The target is a DUF3055 domain-containing protein from Halobacillus.

Target sequence: MTLRPLLEDVTQNTSTRFVSFTAGSHRFELALMKADYFQNQTMVINLPKNRQALLDHENINKIGHLEHMFQLSAMEAEELRNYLPDLL

Starting minibinder: DVFEFSFNFNAPYSLFEIAAAVAVVRASGNERYKREQIERLKKLKREYPEYAERFEKFIKELESS

The two are predicted to dock like this:
């Protein structure tokens, strides 16, 4: 089954956290949203870059994924990767 | 710091990620992020005219918040 079985609007209830922190020399400002549509994944929004991705405990470790989705250097992505498991 | 809230939004599945980002930026109250999101939506409106009405709705929601 695909994740898009409907062509019409659907309503979603969400729970969203705003989290900011400094890791190493980098400042992170994130929003983390959960909703039934996202199932076991979390919509993470990198607010300063206006980029988002659906993340889970597995795909945060996929090589290059955080760097690409959030426009982060390898160093920034590694620091974010260290914090994400506690946030998801 | 952590701030948490619940809300709903209505959108087709193809726009859920964008709708989620708009809703979060609106709820944040951050005027810089609102302006940047509005500019993104204006570009999307030009790029995807089939969704232009929905992007315009999102722009108005941000401008009124």
């Amino acid at each position: 089954m695909t994740l898009r079985p409907l062509l019409e609007d659907v309503t979603q209830n969400t729970s969203t956290r705003f989290v900011s922190f400094t890791a190493g020399s980098h400042r992170f400002e994130l929003a983390l949203m959960k909703a039934d549509y996202f199932q076991n994944q979390t919509m993470v929004i990198n607010l300063p870059k206006n980029r988002q991705a659906l993340l889970d405990h597995e795909n945060i470790n996929k090589i290059g994924h955080l760097e690409h989705m959030f426009q982060l250097s390898a160093m920034e992505a590694e620091e974010l990767r260290n914090y994400l498991p506690d946030l998801l | 710091d952590v701030f948490e809230f619940s809300f709903n939004f209505n959108a087709p599945y193809s726009l859920f990620e964008i709708a989620a980002a708009v809703a979060v930026v609106r709820a944040s109250g951050n005027e810089r992020y609102k302006r940047e999101q509005i500019e993104r939506l204006k570009k999307l409106k030009r790029e995807y005219p089939e969704y232009a009405e929905r992007f315009e709705k999102f722009i108005k929601e941000l401008e009124s918040s």

Nothing here is measured in a lab: every structure and every outcome is a computer prediction.

## Round 1: Loop and first helix

Q: What does F9→V + E17→D do to the starting binder?

A: The modelled interface improves, making this the working design. In the binder's opening loop, V9 keeps the backbone hydrogen bond to target Q12 and the packing on T14, but loses M33. In helix 1, D17 touches target M43 as E17 did. Binder Y13 gains a hydrogen bond to target Y37, which may help, though neither mutation can be credited alone.

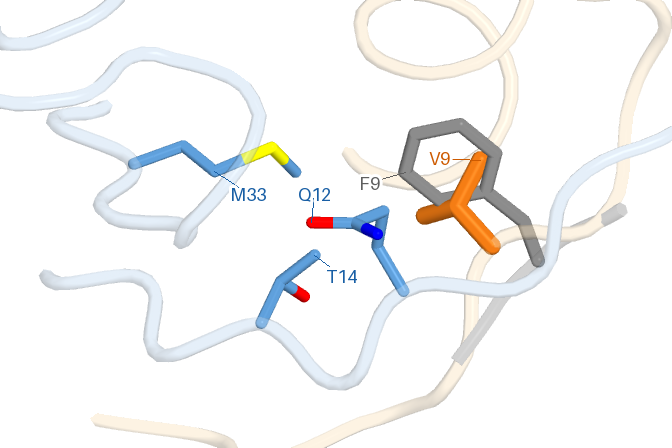
F9→V beside target Q12, T14 and M33, with the old side chain gray, the new one orange and target residues blue. Throughout, dashed lines are the polar contacts of just the one model drawn; some don't hold up in repeat predictions, and the text doesn't count them.

## Round 2: Loop and third helix

Q: How does F7→D + N10→P + E56→Q fare?

A: The modelled interface deteriorates sharply, leaving no reliable pose. Loop residue F7 packed on target T16 and M33, while N10 hydrogen-bonded to target V10 and T11. Aspartate lacks the ring and proline cannot donate hydrogen bonds, so either could matter. E56, in helix 3, had no lasting contact.

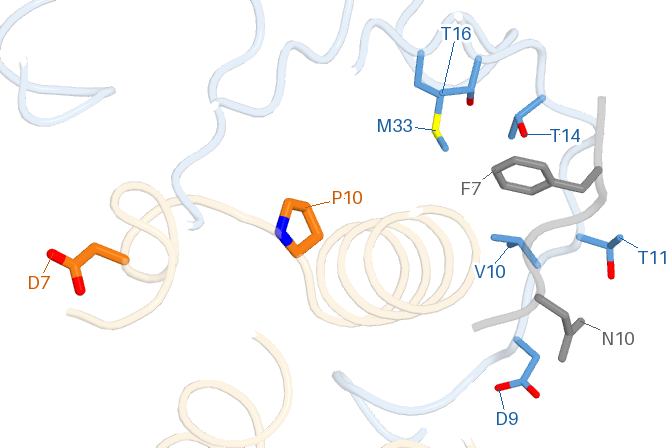
F7→D + N10→P laid onto the earlier pose, near target V10, T11, T16 and M33.

## Round 3: Three smaller or more flexible side chains

Q: What comes of V9→K + F16→L + E36→A?

A: Predicted binding is much worse, and the model cannot place the binder convincingly. Helix 1's F16 lay against target V10, Q12, Y37 and F38, a patch leucine may fill poorly. K9 also brings charge where valine touched target T14. E36, in helix 2, only grazed the target.

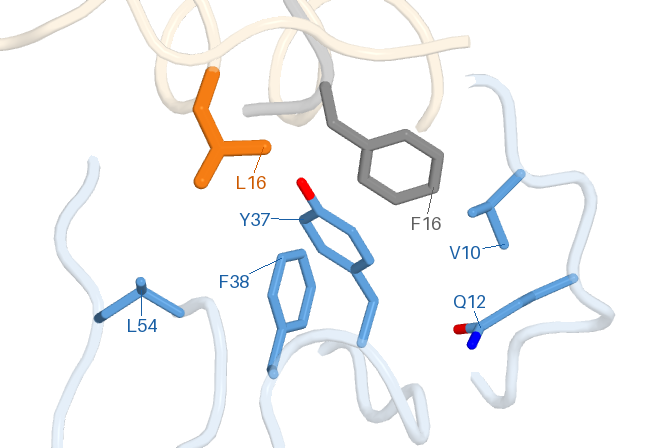
F16→L with target V10, Q12, Y37 and F38.

## Round 4: Two tyrosines and a serine

Q: Can the binder take Y13→K + S28→M + Y33→M?

A: By the model, it becomes far less likely to bind, with no trustworthy pose. In helix 1, Y13 packed on target V10 and Y37, and S28 on F18. Helix 2's Y33 rested on target L47 and P48 and hydrogen-bonded to E29, which methionine cannot mimic. Losing both rings may be too much.

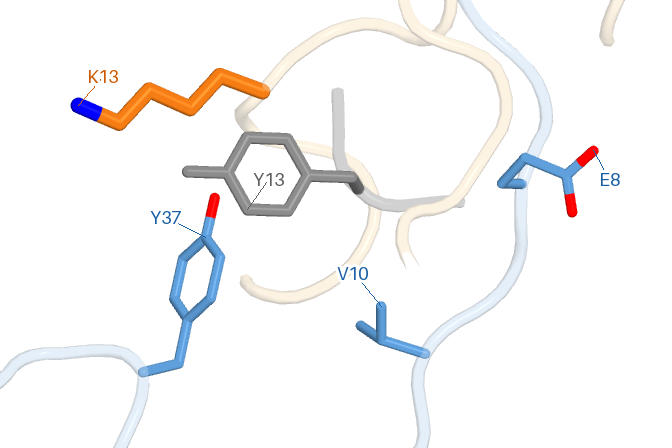
Y13→K laid onto the earlier pose, beside target E8, V10 and Y37.

## Round 5: One carbon less, one more

Q: What happens with E4→D + V25→L?

A: The modelled interaction gets much weaker, and the pose is uncertain. Loop residue E4 hydrogen-bonded to target S15 and lay against R17; helix 1's V25 brushed target L47. Aspartate might fall short or leucine might crowd, but these contacts hardly explain so large a drop.

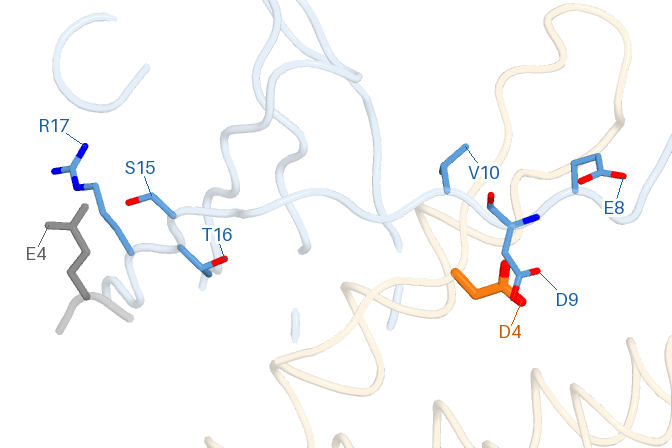
E4→D laid onto the earlier pose, near target S15 and R17.

## Round 6: Two loop positions

Q: Where does V9→T + Y51→I lead?

A: The design is predicted to bind far worse and has no dependable pose. Threonine keeps valine's shape but adds a hydroxyl where V9 met target T14. Y51, in a later loop, had no persistent target contact, so any effect there may act through the binder's fold.

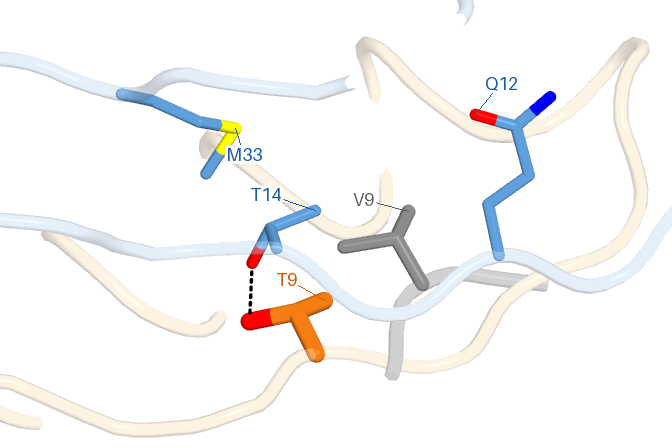
V9→T beside target Q12, T14 and M33.

## Round 7: Isoleucine and glycine

Q: What is the effect of D17→I + Q37→G?

A: The modelled interaction gets stronger, and both mutations enter the working design. D17 touched target M43, whereas I17 packs on target Y37 and L54, hydrophobic neighbors that plausibly prefer an uncharged side chain. In helix 2, G37 gives up glutamine's hydrogen bond to target N50. Nearby, binder R32 gains a salt bridge to target E29.

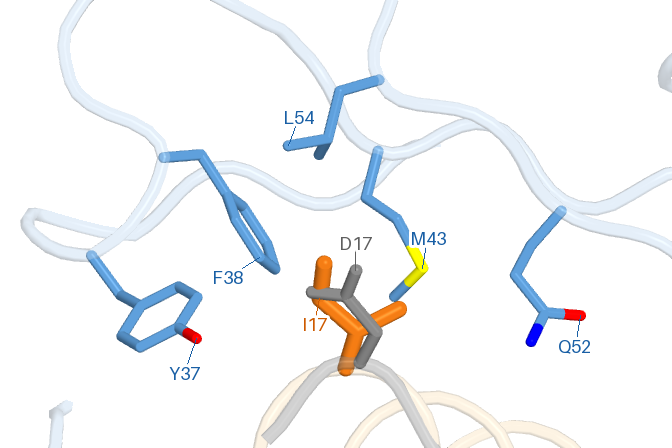
D17→I among target Y37, F38, M43 and L54.

## Round 8: Loop swaps and a charge reversal

Q: How does the model respond to F5→I + V9→F + R40→E?

A: The modelled interface deteriorates badly, and no clear pose emerges. Loop residue F5 packed on target T16 and F18, while F9 restores the starting residue. Helix 2's R40 hydrogen-bonded to target Q52 and the backbone of N50. Glutamate cannot donate those bonds, which may outweigh any attraction to target R51.

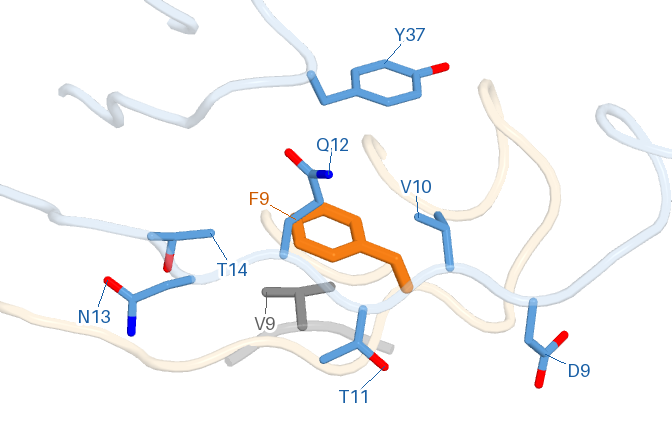
V9→F laid onto the earlier pose, near target Q12 and T14.

## Round 9: Bulk along the first helix

Q: What follows from A11→M + S14→L + A21→L?

A: Binding becomes much less likely, by the model, which finds no credible placement. A11 and S14 hydrogen-bonded to the backbone of target V10 and L6, respectively, and A21 sat against target Q52. Larger side chains may prevent such a close approach.

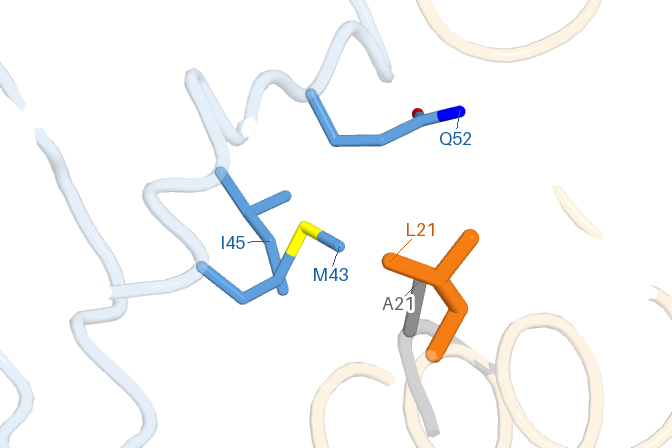
A21→L near target M43, I45 and Q52.

## Round 10: Small changes in two helices

Q: What does I18→L + A21→S + E36→A bring?

A: Predicted binding is better, so the working design takes all three. S21 keeps alanine's contact with target Q52 and adds a hydrogen bond to it, a plausible source of the gain. L18 loses a faint touch on that same residue, and A36 only skims target N50, where glutamate packed.

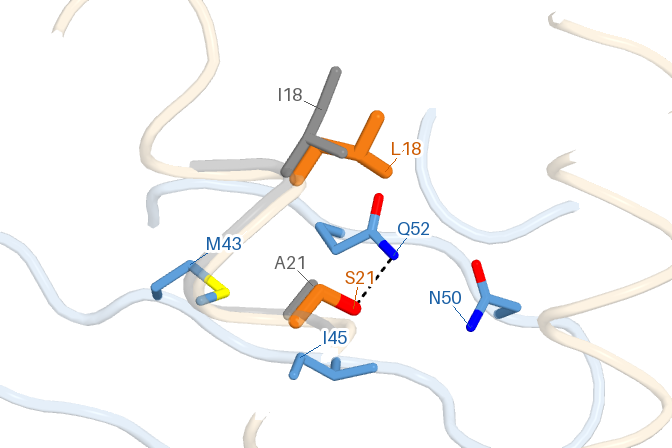
A21→S + I18→L with target M43, I45, N50 and Q52.

## Round 11: A shorter acid, a larger ring

Q: How does E4→D + Y13→W compare?

A: The modelled interface is about as good as before, and the working design stays. The pose shifts: W13 packs on target F38 and L54 instead of Y37, and binder I17 gains target F38 and M43. D4 loses target R17, and other loop contacts go too, so gains and losses may cancel.

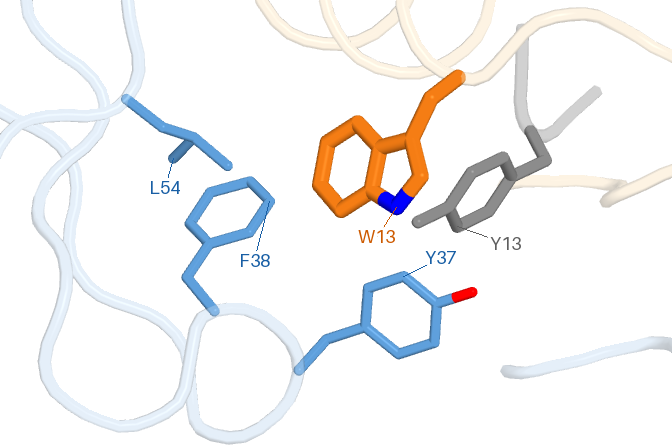
Y13→W with target Y37, F38 and L54, the old binder laid onto the new pose.

## Round 12: Three aromatic positions

Q: What about F5→Y + Y13→Q + Y33→N?

A: The modelled interaction weakens greatly. In a shifted pose, Y5 leaves target T16 and F18 for M69. Q13 scarcely reaches target Y37, and N33 keeps target L47 but loses P48 and the hydrogen bond to E29. Smaller polar residues seem poor substitutes for these tyrosines.

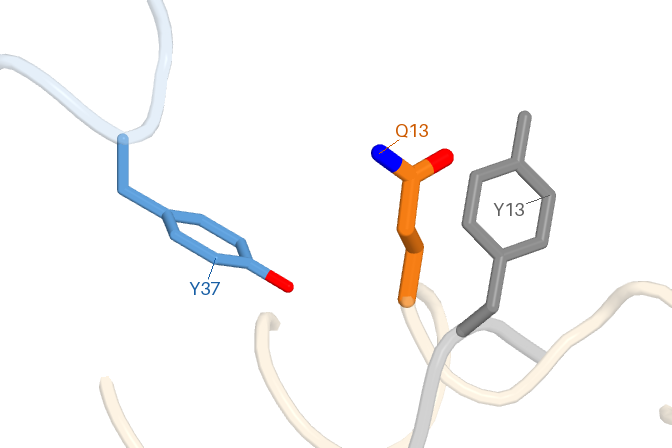
Y13→Q beside target Y37, the old binder laid onto the new pose.

## Round 13: Isoleucine, lysine and tyrosine

Q: How does V9→I + Y13→K + A20→Y turn out?

A: The design is predicted to bind worse. The pose moves, and I9 loses target Q12 and T14. K13 still packs on target Y37 but lacks Y13's hydrogen bonds. Helix 1's Y20 reaches target M43 as well as M33, apparently without making up for the losses.

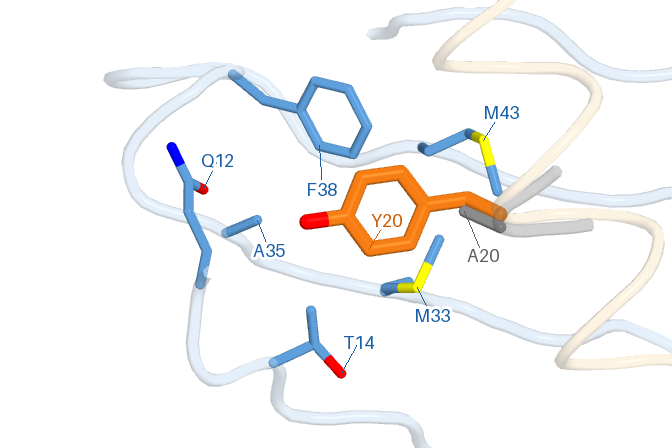
A20→Y near target M33, F38 and M43.

## Round 14: More polar side chains

Q: What changes with Y13→H + I17→Q + G37→K?

A: The modelled interface deteriorates severely. H13 only grazes target Y37, and Q17 sets a polar group by target L54. K37 hydrogen-bonds to target Q52, while binder R40 loses its bonds to Q52 and N50, suggesting that the two compete.

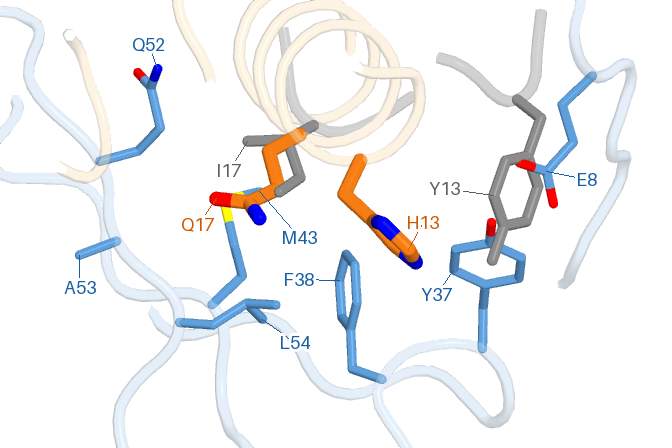
I17→Q + Y13→H with target Y37, F38, M43 and L54.

## Round 15: The loop's phenylalanines

Q: What results from F5→S + F7→D + R54→K?

A: By the model, the binder is more likely to bind, and this becomes the working design. S5 and D7 abandon the phenylalanines' packing and backbone pairing along target T14, T16 and F18. Position 54, in helix 3, has no regular contact before or after. As the pose shifts, binder I17 gains target F38 and M43, but it also did so in round 11, so the contacts leave the improvement partly unexplained. F7→D also featured in round 2, so its effect probably depends on the surrounding sequence.

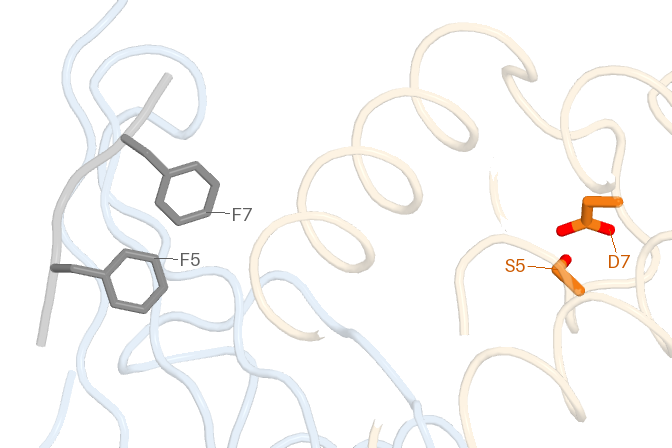
F7→D + F5→S, the old binder laid onto the new pose, with no target residue close enough to draw.

## Round 16: Two added rings

Q: What is the outcome of L18→F + A36→F?

A: Predicted binding gets far worse. F18 on the binder just brushes target Q52, as leucine did. F36 packs on target P48, but binder R40 loses its hydrogen bond to target Q52. The added bulk may disturb that polar contact.

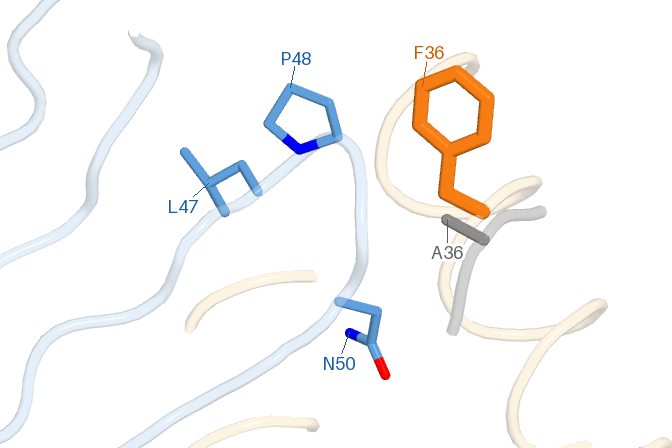
A36→F beside target L47, P48 and N50.

## Round 17: Moving an arginine

Q: How does I17→H + A36→R + R40→L perform?

A: The modelled interaction is much weaker, with no convincing pose. I17 packed on target F38, M43 and L54, which probably suit histidine less well. L40 cannot make arginine's hydrogen bonds, and R36 adds bulk and charge near target L47 and P48.

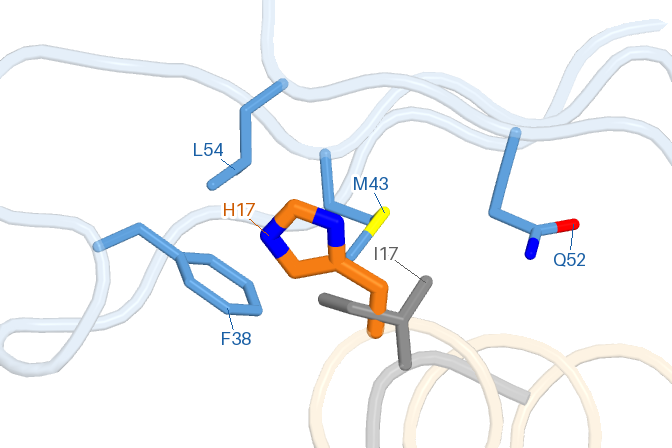
I17→H among target F38, M43, Q52 and L54.

## What this target wants

The best design comes from round 15 and carries F5→S + F7→D + F9→V + E17→I + I18→L + A21→S + E36→A + Q37→G + R54→K. It is predicted to bind far better than the start, with a confidently modelled interface.

Final sequence: DVFESSDNVNAPYSLFILAASVAVVRASGNERYKRAGIERLKKLKREYPEYAEKFEKFIKELESS

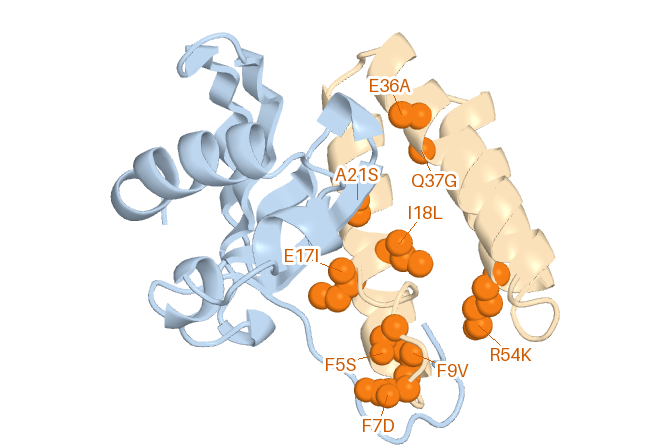
The final complex, with the target pale blue, the binder pale orange and side chains that differ from the start as orange spheres.

Because mutations came in groups, preferences at single positions are inferences. The predictions favor a hydrophobic face on helix 1: aromatic Y13 and F16 with aliphatic I17 over target Y37, F38, M43 and L54, and V24 against target T16, F18 and I45. Small residues complete it, with A20 on target M43, S21 hydrogen-bonding to target Q52 and S28 on target F18.

On helix 2, they favor Y33 packing on target L47 and P48, both Y33 and R32 bonding to target E29, and R40 donating hydrogen bonds to target N50 and Q52. The opening loop can do without its phenylalanines and early backbone pairing, while its E4 ends up in a salt bridge with target R51.

The predictions argue against smaller or charged replacements for Y13, losing the ring at 16 or 33, polar residues at 17, bulk at 20, 21 or 36, and changes that disrupt R40's hydrogen bonds.